# An antibody Fv against the lipoprotein Blc

The target was the outer membrane lipoprotein Blc from Azohydromonas, a member of the bacterial lipocalin family. The site combined a loop rich in charged residues, neighbouring strands and a largely hydrophobic patch.

Target sequence: MATAVPLAVAHFRVARQAPVATAPLLDLRRYAGRWFEIARLPLTTERECDSDVTATYTLLGRDRLRIVNSCYTRDGVLEEVRGVARPTGSDGAKLEVCFMPKALRWLPGSWAPYWVLHVDPDYGAAVVGTPDRKHLWLLSRSPFMDDSQLQRLLLHARAQGFDTTQLMRTPQGVHRS

Starting Fv: VH: QVQLVQSGAEVKKPGSSVKVSCKASGGSLSSFIISWVRQAPGQGLEWMGWILPSSGITNYAQKFQGRVIITADESSNTAYMELNSLKSEDTAVYYCAKAMVPGPFPPGFIFYYRITIWGQGTMVTVSS VL: DIVLTQTPLSLPVSLGDQASISCRSSQSFLHYNGGNYLHWYLQKPGQSPKLLIYKVSNRASGVPDRFSGSGSGTDFTLKISRVEAEDLGVYFCSQNNYFGTTTFGAGTKLELK

Modelled complex:
């Protein structure tokens, strides 16, 4: 018994995912202020940050945010880094961020994607990721979030093809006074 | 706890090249910056460059640009520094060192860090 | 590039003395994208350098409280309240510059009289 098998070559290829979708509209005035990092995917670079990670955004003009990211180390030392965010186009929710000195911001690779996948209607919580799906942050106006709210936010990331199995909760309320 | 163990001492002729290895243990090389610093006999510390192994991004001191190549092999958990066109003034102890990035932020260029853990050093002697 | 000037280059002491080492930076880093990333290292005879103080005044893990760092702008100081034998060696200050490079001072040798 011999069956004629077509000469089609079976390619083993990485399936292409649809591009990451973002929130349809982002109001930068409402997005400004302080955000607590509730959870994240692991970072690629080891840092001294242990707890109480926050990002504070200040609107500059109509279309940019000043960034102050802060955390506490295990030894209770406050660490801060400053940067700027700007929109990459008419989408409003696809931002890029830069922590370089102003004179170096023109260099290729000095800007990193900051895509708002979801923001709650009241701007109380947000899901931020990167187009390569390697980085993810869950942000809240409150330093604490129960598991049901965390899972609700994660549905937005999973719907966009993020692998959340390595998600890490970020401790909050450890060193703050 | 991360430890950095470097390759052994080398004696080289002028015009040749040296490649010093730096193996990390007790942690993943991909999790931190590797900086290279040298110290000529009786002299101070001189920064040569760094690599971020997770991305392969490097930054070299201007003095060494074009002569130094810093690489990392994540599978062997080892970083390398290669210095070409050796001269007698390149005689020094060469250190690799772990550096930490301050604060939380998205990926991008890294301008602020500190060196926390140093390897034992590798003596490279350049003589004819 | 940043130049770090350490004074003195040699500091003879008796055990139990106070010691003070100065590091002056050619430029201040009090700007939009950072704090003061000035660090201090100790290299004991025959050893690799070790981090002592980071970001001006924060002691690294395991560093005794007799060590303190201070300063702002361009002027920074490392103090040892009571020198012990294990404190002998060469002290280096270090600072990151705007372009992500690192500069070291020339070193201050703390040695017995």

Residues were numbered sequentially along each chain, not by an antibody scheme. All structures were computed, and each effect came from comparing predicted interfaces rather than from measurement. Every round made one mutation in the parent, the best design up to that point.

## The heavy-chain loops

Round 1 changed heavy-chain Phe109 to Thr in CDR-H3. The starting Fv had no reliable pose, so the old residue had no contacts to assign. The mutation was predicted to be tolerated, with no real gain, and the parent stayed. Thr109 only grazed target Phe99.

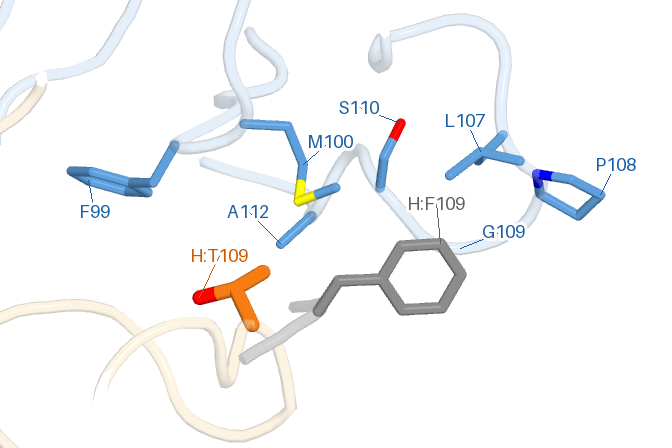
Heavy-chain Phe109 to Thr near target Phe99, Met100 and Ser110, with the old side chain gray, the new one orange and target residues blue. These views use one predicted model apiece and draw its polar contacts as dashes; some don't hold up in repeat predictions, and the text doesn't count them.

Round 2 took heavy-chain Gly103 to Pro, also in the unplaced CDR-H3. The variant was predicted to bind worse and was dropped. Its pose remained uncertain, so contacts offered no explanation, though proline may have restricted a backbone that needed glycine's freedom.

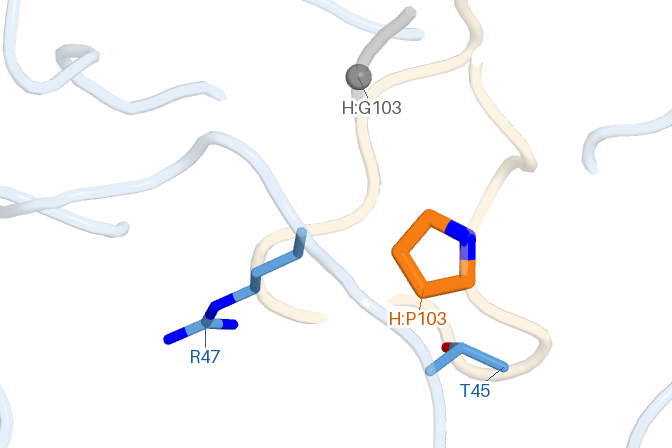
Heavy-chain Gly103 to Pro near target Thr45 and Arg47, with the old binder laid onto the new pose.

In round 3, heavy-chain Leu52 to Tyr altered CDR-H2, where no contacts could yet be assigned. The modelled interaction was essentially unchanged, and Leu stayed. The Fv still lacked a dependable placement.

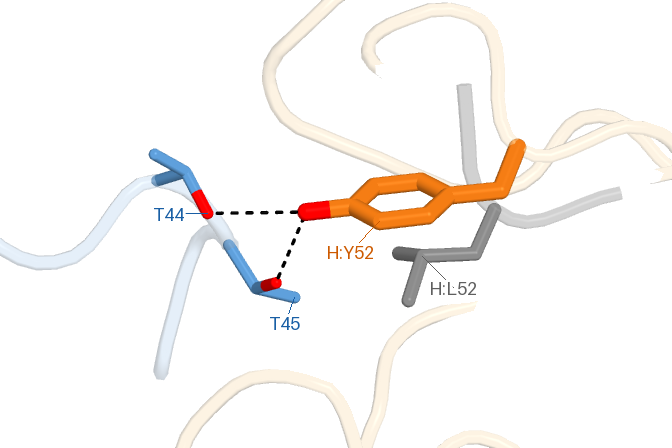
Heavy-chain Leu52 to Tyr beside target Thr44 and Thr45.

Round 4 changed heavy-chain Phe105 to Leu, a CDR-H3 residue likewise without known partners. This design was expected to be a much stronger binder and became the parent. A defined pose emerged, with Leu105 against target Val81 and Phe99 and a backbone hydrogen bond to target Arg47. The smaller side chain probably fitted a hydrophobic space that the rigid ring could not.

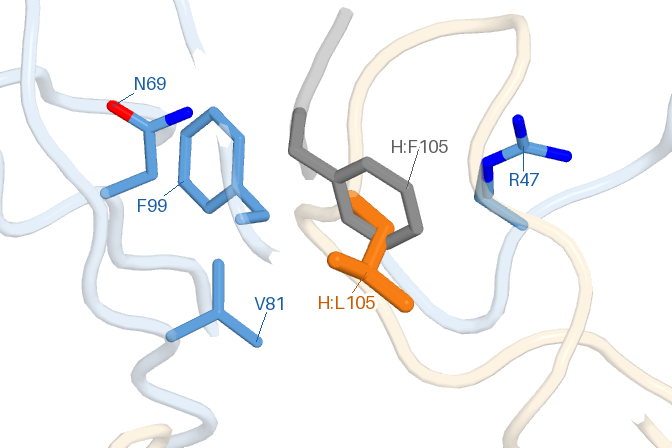
Heavy-chain Phe105 to Leu among target Arg47, Asn69, Val81 and Phe99.

Round 5 made heavy-chain Phe32 to Leu in CDR-H1, where the ring just brushed target Glu46. The mutation was predicted to be advantageous and was carried forward. Leu32 brushed the same residue, so the contacts did not explain the gain.

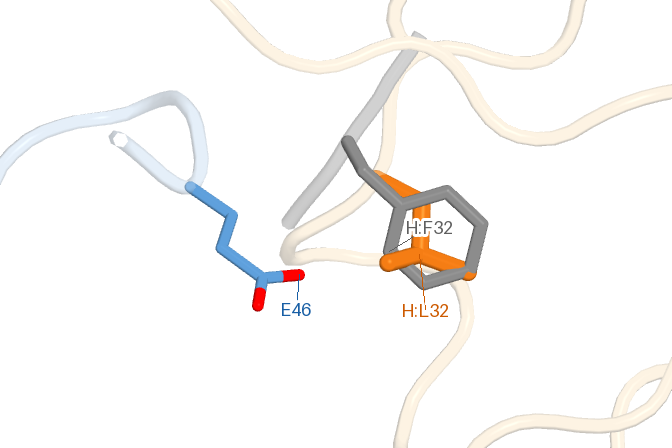
Heavy-chain Phe32 to Leu next to target Glu46.

Round 6 changed heavy-chain Pro104 to Phe. The proline nestled among target Cys49, Asn69, Ser70, Cys71, Glu79 and Val81, with a backbone hydrogen bond to Asn69. The modelled interaction became much weaker, and Pro was retained. No reliable pose survived, suggesting that this hollow needed a compact residue, a rigid backbone or both.

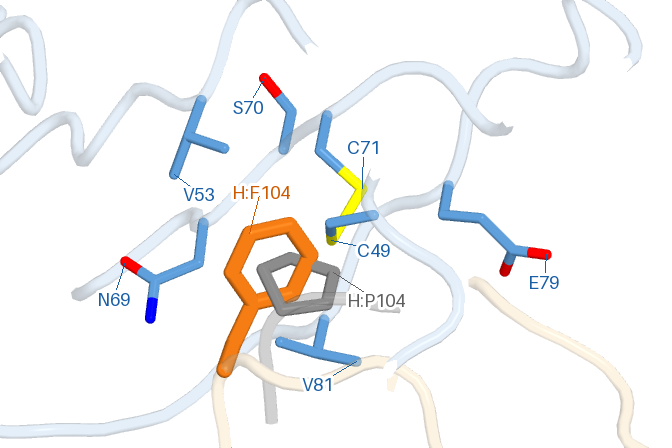
Heavy-chain Pro104 to Phe among target Cys49, Asn69, Cys71 and Val81.

## CDR-L1, CDR-H2 and the CDR-H3 loop

Round 7 introduced light-chain His31 to Asp, at a CDR-L1 position with no consistent target contact. The variant was predicted to bind better and became the parent. Asp31 only skimmed target Pro101, but heavy-chain Phe109 now packed against target Val97, and heavy-chain Tyr112 hydrogen-bonded to the backbone of target Phe99. The benefit was probably indirect, through the seating of CDR-H3.

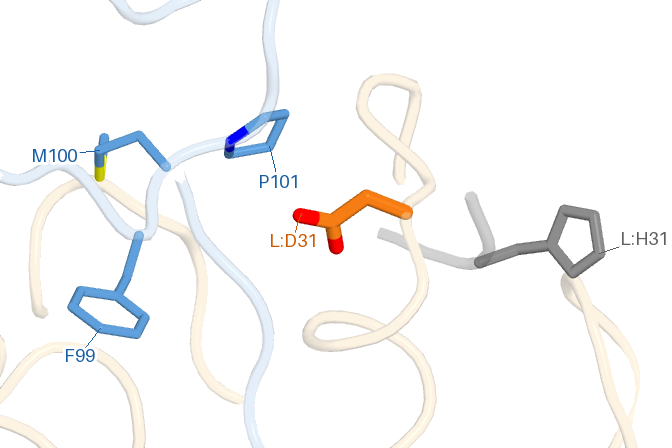
Light-chain His31 to Asp near target Phe99, Met100 and Pro101, with the old binder laid onto the new pose.

Round 8 tested heavy-chain Pro106 to Val, replacing a ring that rested on target Phe99. This was predicted to be severely damaging and was discarded. The Fv lost its defined pose. Valine is also hydrophobic, so proline's control of loop shape was probably what mattered.

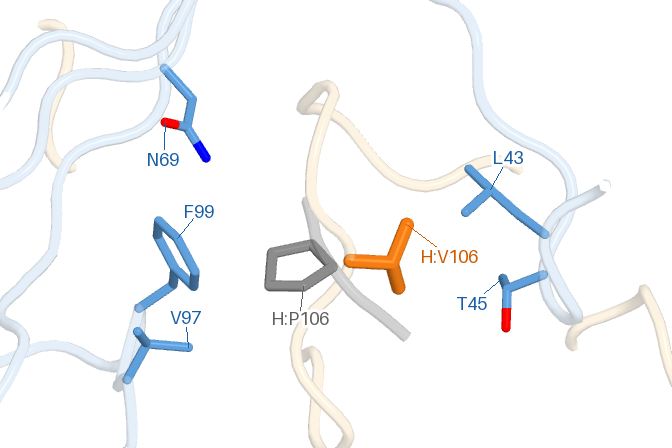
Heavy-chain Pro106 to Val near target Leu43, Val97 and Phe99.

In round 9, heavy-chain Val101 to Ile enlarged a residue whose backbone hydrogen-bonded to the backbones of target Glu46 and Glu48. The design was expected to be a far weaker binder, and Val stayed. Ile101 gained packing against target Thr45 and Arg47 but kept only the Glu48 bond. The extra methylene may have pushed the two backbones out of alignment.

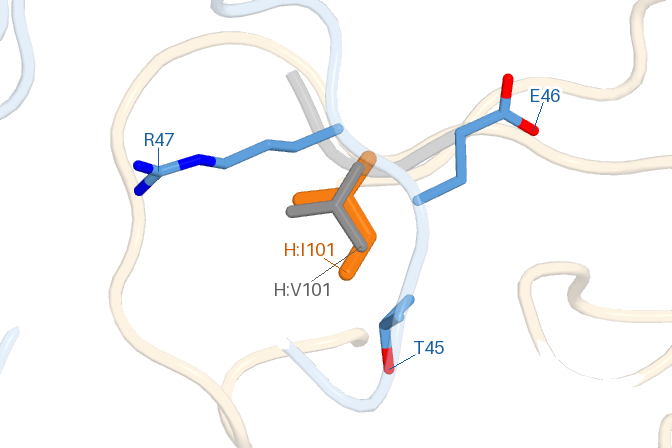
Heavy-chain Val101 to Ile beside target Thr45, Glu46 and Arg47.

Round 10 changed heavy-chain Met100 to Gln, where methionine lay against target Glu46 and Glu48. The modelled interaction weakened, and the parent stood. Gln100 packed only on Glu48, and heavy-chain Val101 lost its backbone bond to that residue, although heavy-chain Pro104 gained contact with target Glu80. Methionine probably covered the glutamates' carbon stems better than a polar amide did.

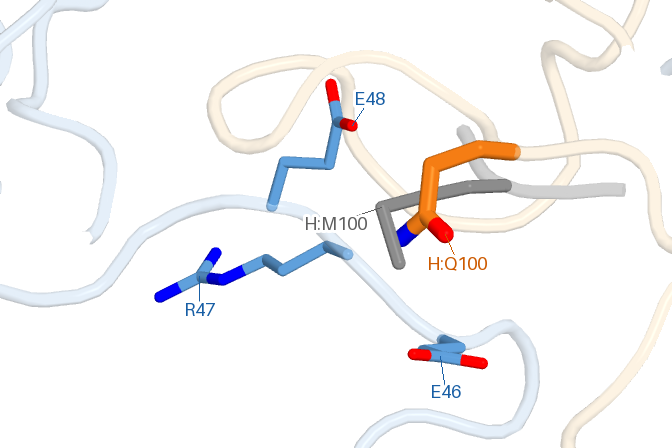
Heavy-chain Met100 to Gln beside target Glu46, Arg47 and Glu48.

Round 11 took heavy-chain Ser55 to Asp in CDR-H2, where serine had no lasting target contact. The variant was predicted to bind worse and was set aside. Asp55 formed a hydrogen bond to target His11 and a salt bridge to target Lys134, so its contacts did not explain the loss. Such peripheral pairs may not repay the cost of shedding water.

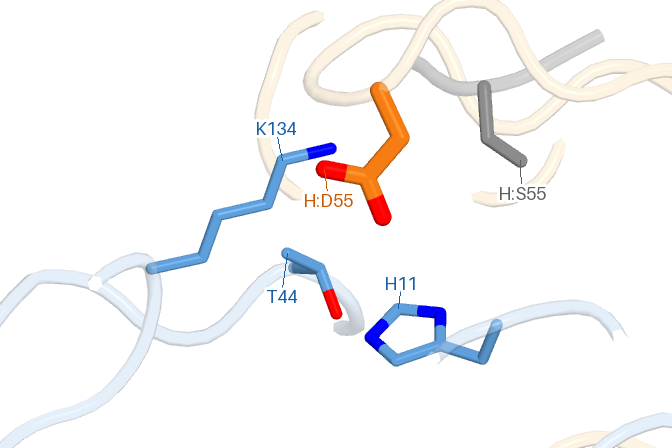
Heavy-chain Ser55 to Asp near target His11, Thr44 and Lys134.

Round 12 changed heavy-chain Gly103 to Leu. In this parent, glycine lightly touched target Arg47, Glu48, Cys49, Cys71, Glu79 and Val81. The mutation was predicted to be highly damaging and was not kept. Leu103 packed against target Cys49, Ser70, Cys71 and Glu79 to Val81, and heavy-chain Phe111 reached target Phe99, but both CDR-H3 contacts gained in round 7 disappeared. Together with the proline result, this suggested a need for glycine's small size or flexibility.

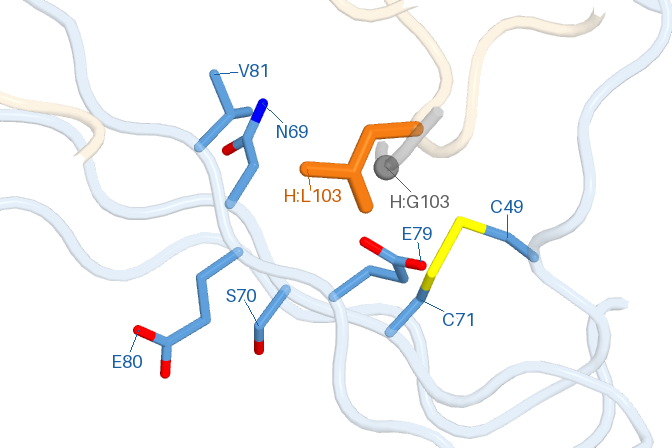
Heavy-chain Gly103 to Leu among target Cys49, Cys71, Glu79 and Val81.

## The light-chain loops and CDR-H3

Round 13 made light-chain Tyr98 to Asp in CDR-L3, where the ring lay against target Met100, Pro101 and Leu104. The design was expected to be a much weaker binder, and Tyr remained. Asp98 found no steady partner and the pose shifted, separating heavy-chain Leu52 from target Thr45 and heavy-chain Phe109 from target Val97. A short, charged side chain presumably could not cover this nonpolar patch.

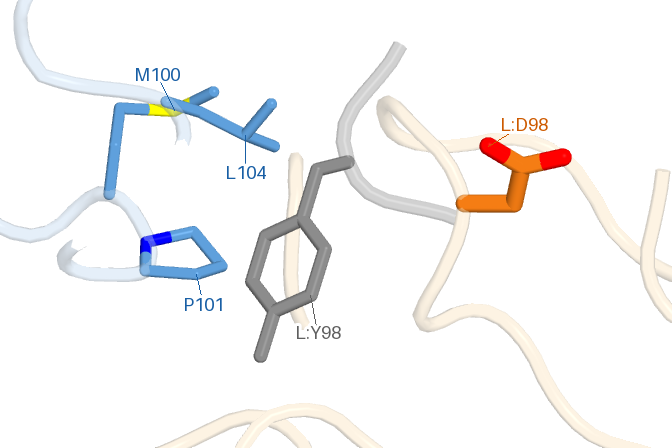
Light-chain Tyr98 to Asp facing target Met100, Pro101 and Leu104.

Round 14 reversed a charge with light-chain Asp31 to Lys, at the residue skimming target Pro101. Predicted binding was worse, so Asp stayed. Lys31 made no stable contact, and although light-chain Tyr32 now packed on target Pro101, the round 7 contacts of heavy-chain Phe109 and Tyr112 were lost. Neither His nor Lys supported them, suggesting that a short acidic residue here helped position CDR-H3.

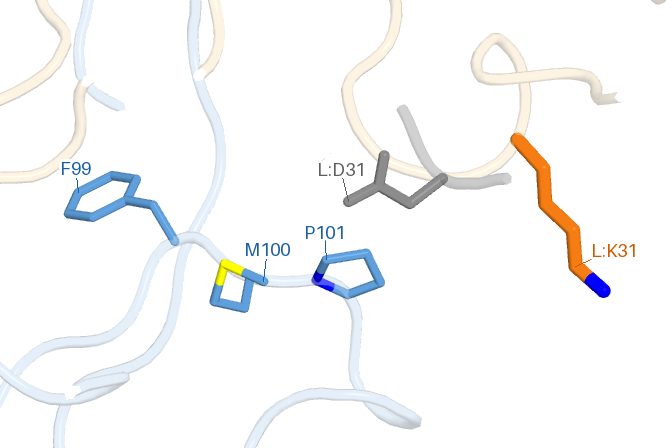
Light-chain Asp31 to Lys near target Phe99, Met100 and Pro101.

In round 15, light-chain Tyr98 to Ser put a small neutral residue where the ring met target Met100, Pro101 and Leu104. The modelled interaction weakened sharply, and the parent was unchanged. No trustworthy pose remained. Since Ser and Asp both did poorly, losing the ring probably mattered more than adding charge.

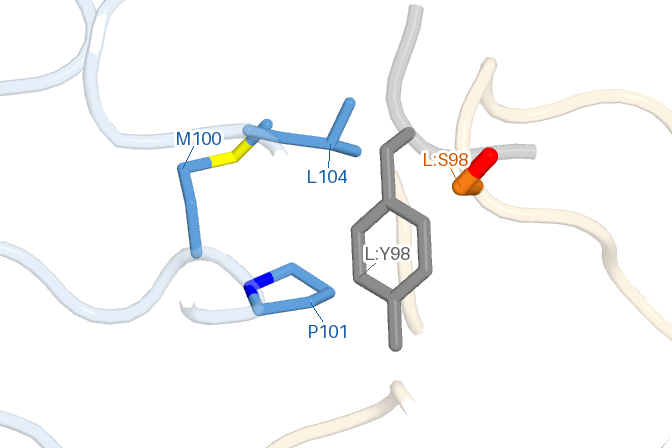
Light-chain Tyr98 to Ser facing target Met100, Pro101 and Leu104.

Round 16 changed heavy-chain Arg114 to Tyr, replacing the CDR-H3 residue that formed a salt bridge with target Glu48. The variant was predicted to bind far worse and was dropped. Tyr114 hydrogen-bonded to Glu48 and packed against it, but heavy-chain Tyr112 lost its bond to the target Phe99 backbone. A neutral hydrogen bond apparently could not replace the charge pair.

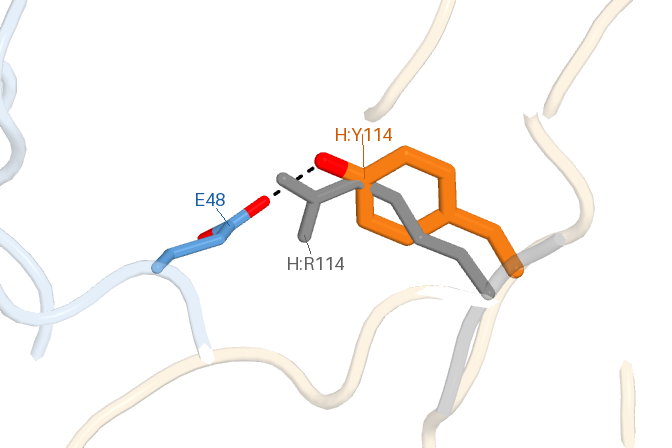
Heavy-chain Arg114 to Tyr beside target Glu48.

Round 17 took heavy-chain Pro107 to Val, where proline packed against target Leu43, His135 and Trp137. This was predicted to be very damaging, and Pro was kept. The pose shifted, leaving Val107 only grazing target Val97, Phe99, Pro113 and Trp137. Heavy-chain Ser31 and Trp50 found new packing, but Ser31 lost its backbone bond to target Glu46, and heavy-chain Ile33 and Leu52 left target Thr45. Proline probably held the loop in a shape that fitted the site.

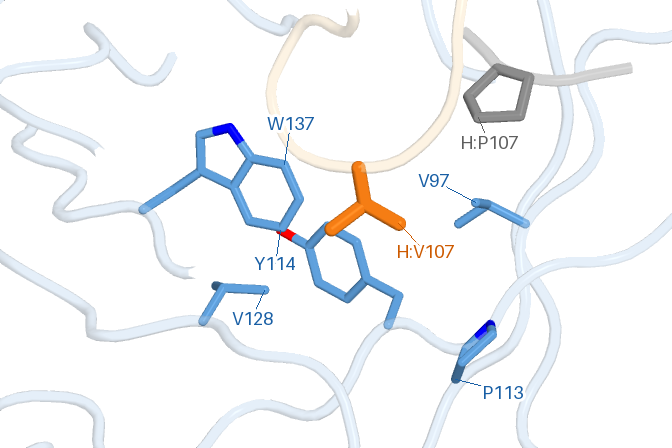
Heavy-chain Pro107 to Val near target Val97, Pro113 and Trp137, with the old binder laid onto the new pose.

## The whole interface

The best design carried heavy-chain Phe32 to Leu, heavy-chain Phe105 to Leu and light-chain His31 to Asp. It had a confidently modelled interface and was expected to be a much stronger binder than the starting Fv.

Final Fv: VH: QVQLVQSGAEVKKPGSSVKVSCKASGGSLSSLIISWVRQAPGQGLEWMGWILPSSGITNYAQKFQGRVIITADESSNTAYMELNSLKSEDTAVYYCAKAMVPGPLPPGFIFYYRITIWGQGTMVTVSS VL: DIVLTQTPLSLPVSLGDQASISCRSSQSFLDYNGGNYLHWYLQKPGQSPKLLIYKVSNRASGVPDRFSGSGSGTDFTLKISRVEAEDLGVYFCSQNNYFGTTTFGAGTKLELK

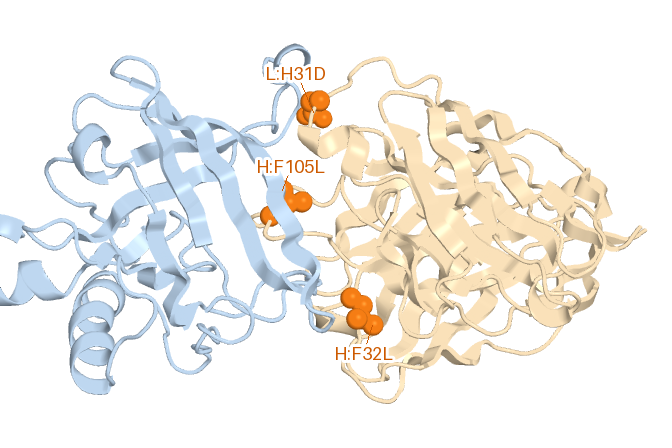
The final complex, with the target pale blue, the binder pale orange and the side chains that differ from the start as orange spheres.

The predictions favored a compact, precisely shaped CDR-H3. Heavy-chain Gly103 and Pro104 suited the hollow around target Cys49 and Cys71, Leu105 and Pro106 met target Phe99, and Pro107 rested against target Trp137. Heavy-chain Phe109 covered target Val97 to Met100, although it was varied only before a pose emerged.

At the target's Glu46 and Glu48, the models favored backbone pairing through heavy-chain Val101, nonpolar cover from heavy-chain Met100 and positive charge. Heavy-chain Arg114 paired with Glu48, and the untested heavy-chain Lys98 with Glu46. Target Met100, Pro101 and Leu104 called for a large ring such as light-chain Tyr98. At the margins, Leu was preferred at heavy-chain 32 and Asp at light-chain 31.

The predictions argued against replacing the CDR-H3 prolines, enlarging heavy-chain positions 101 or 103, shrinking light-chain 98 or putting Asp at heavy-chain 55. New local contacts were a poor guide, especially when they came at the expense of existing hydrogen bonds or salt bridges.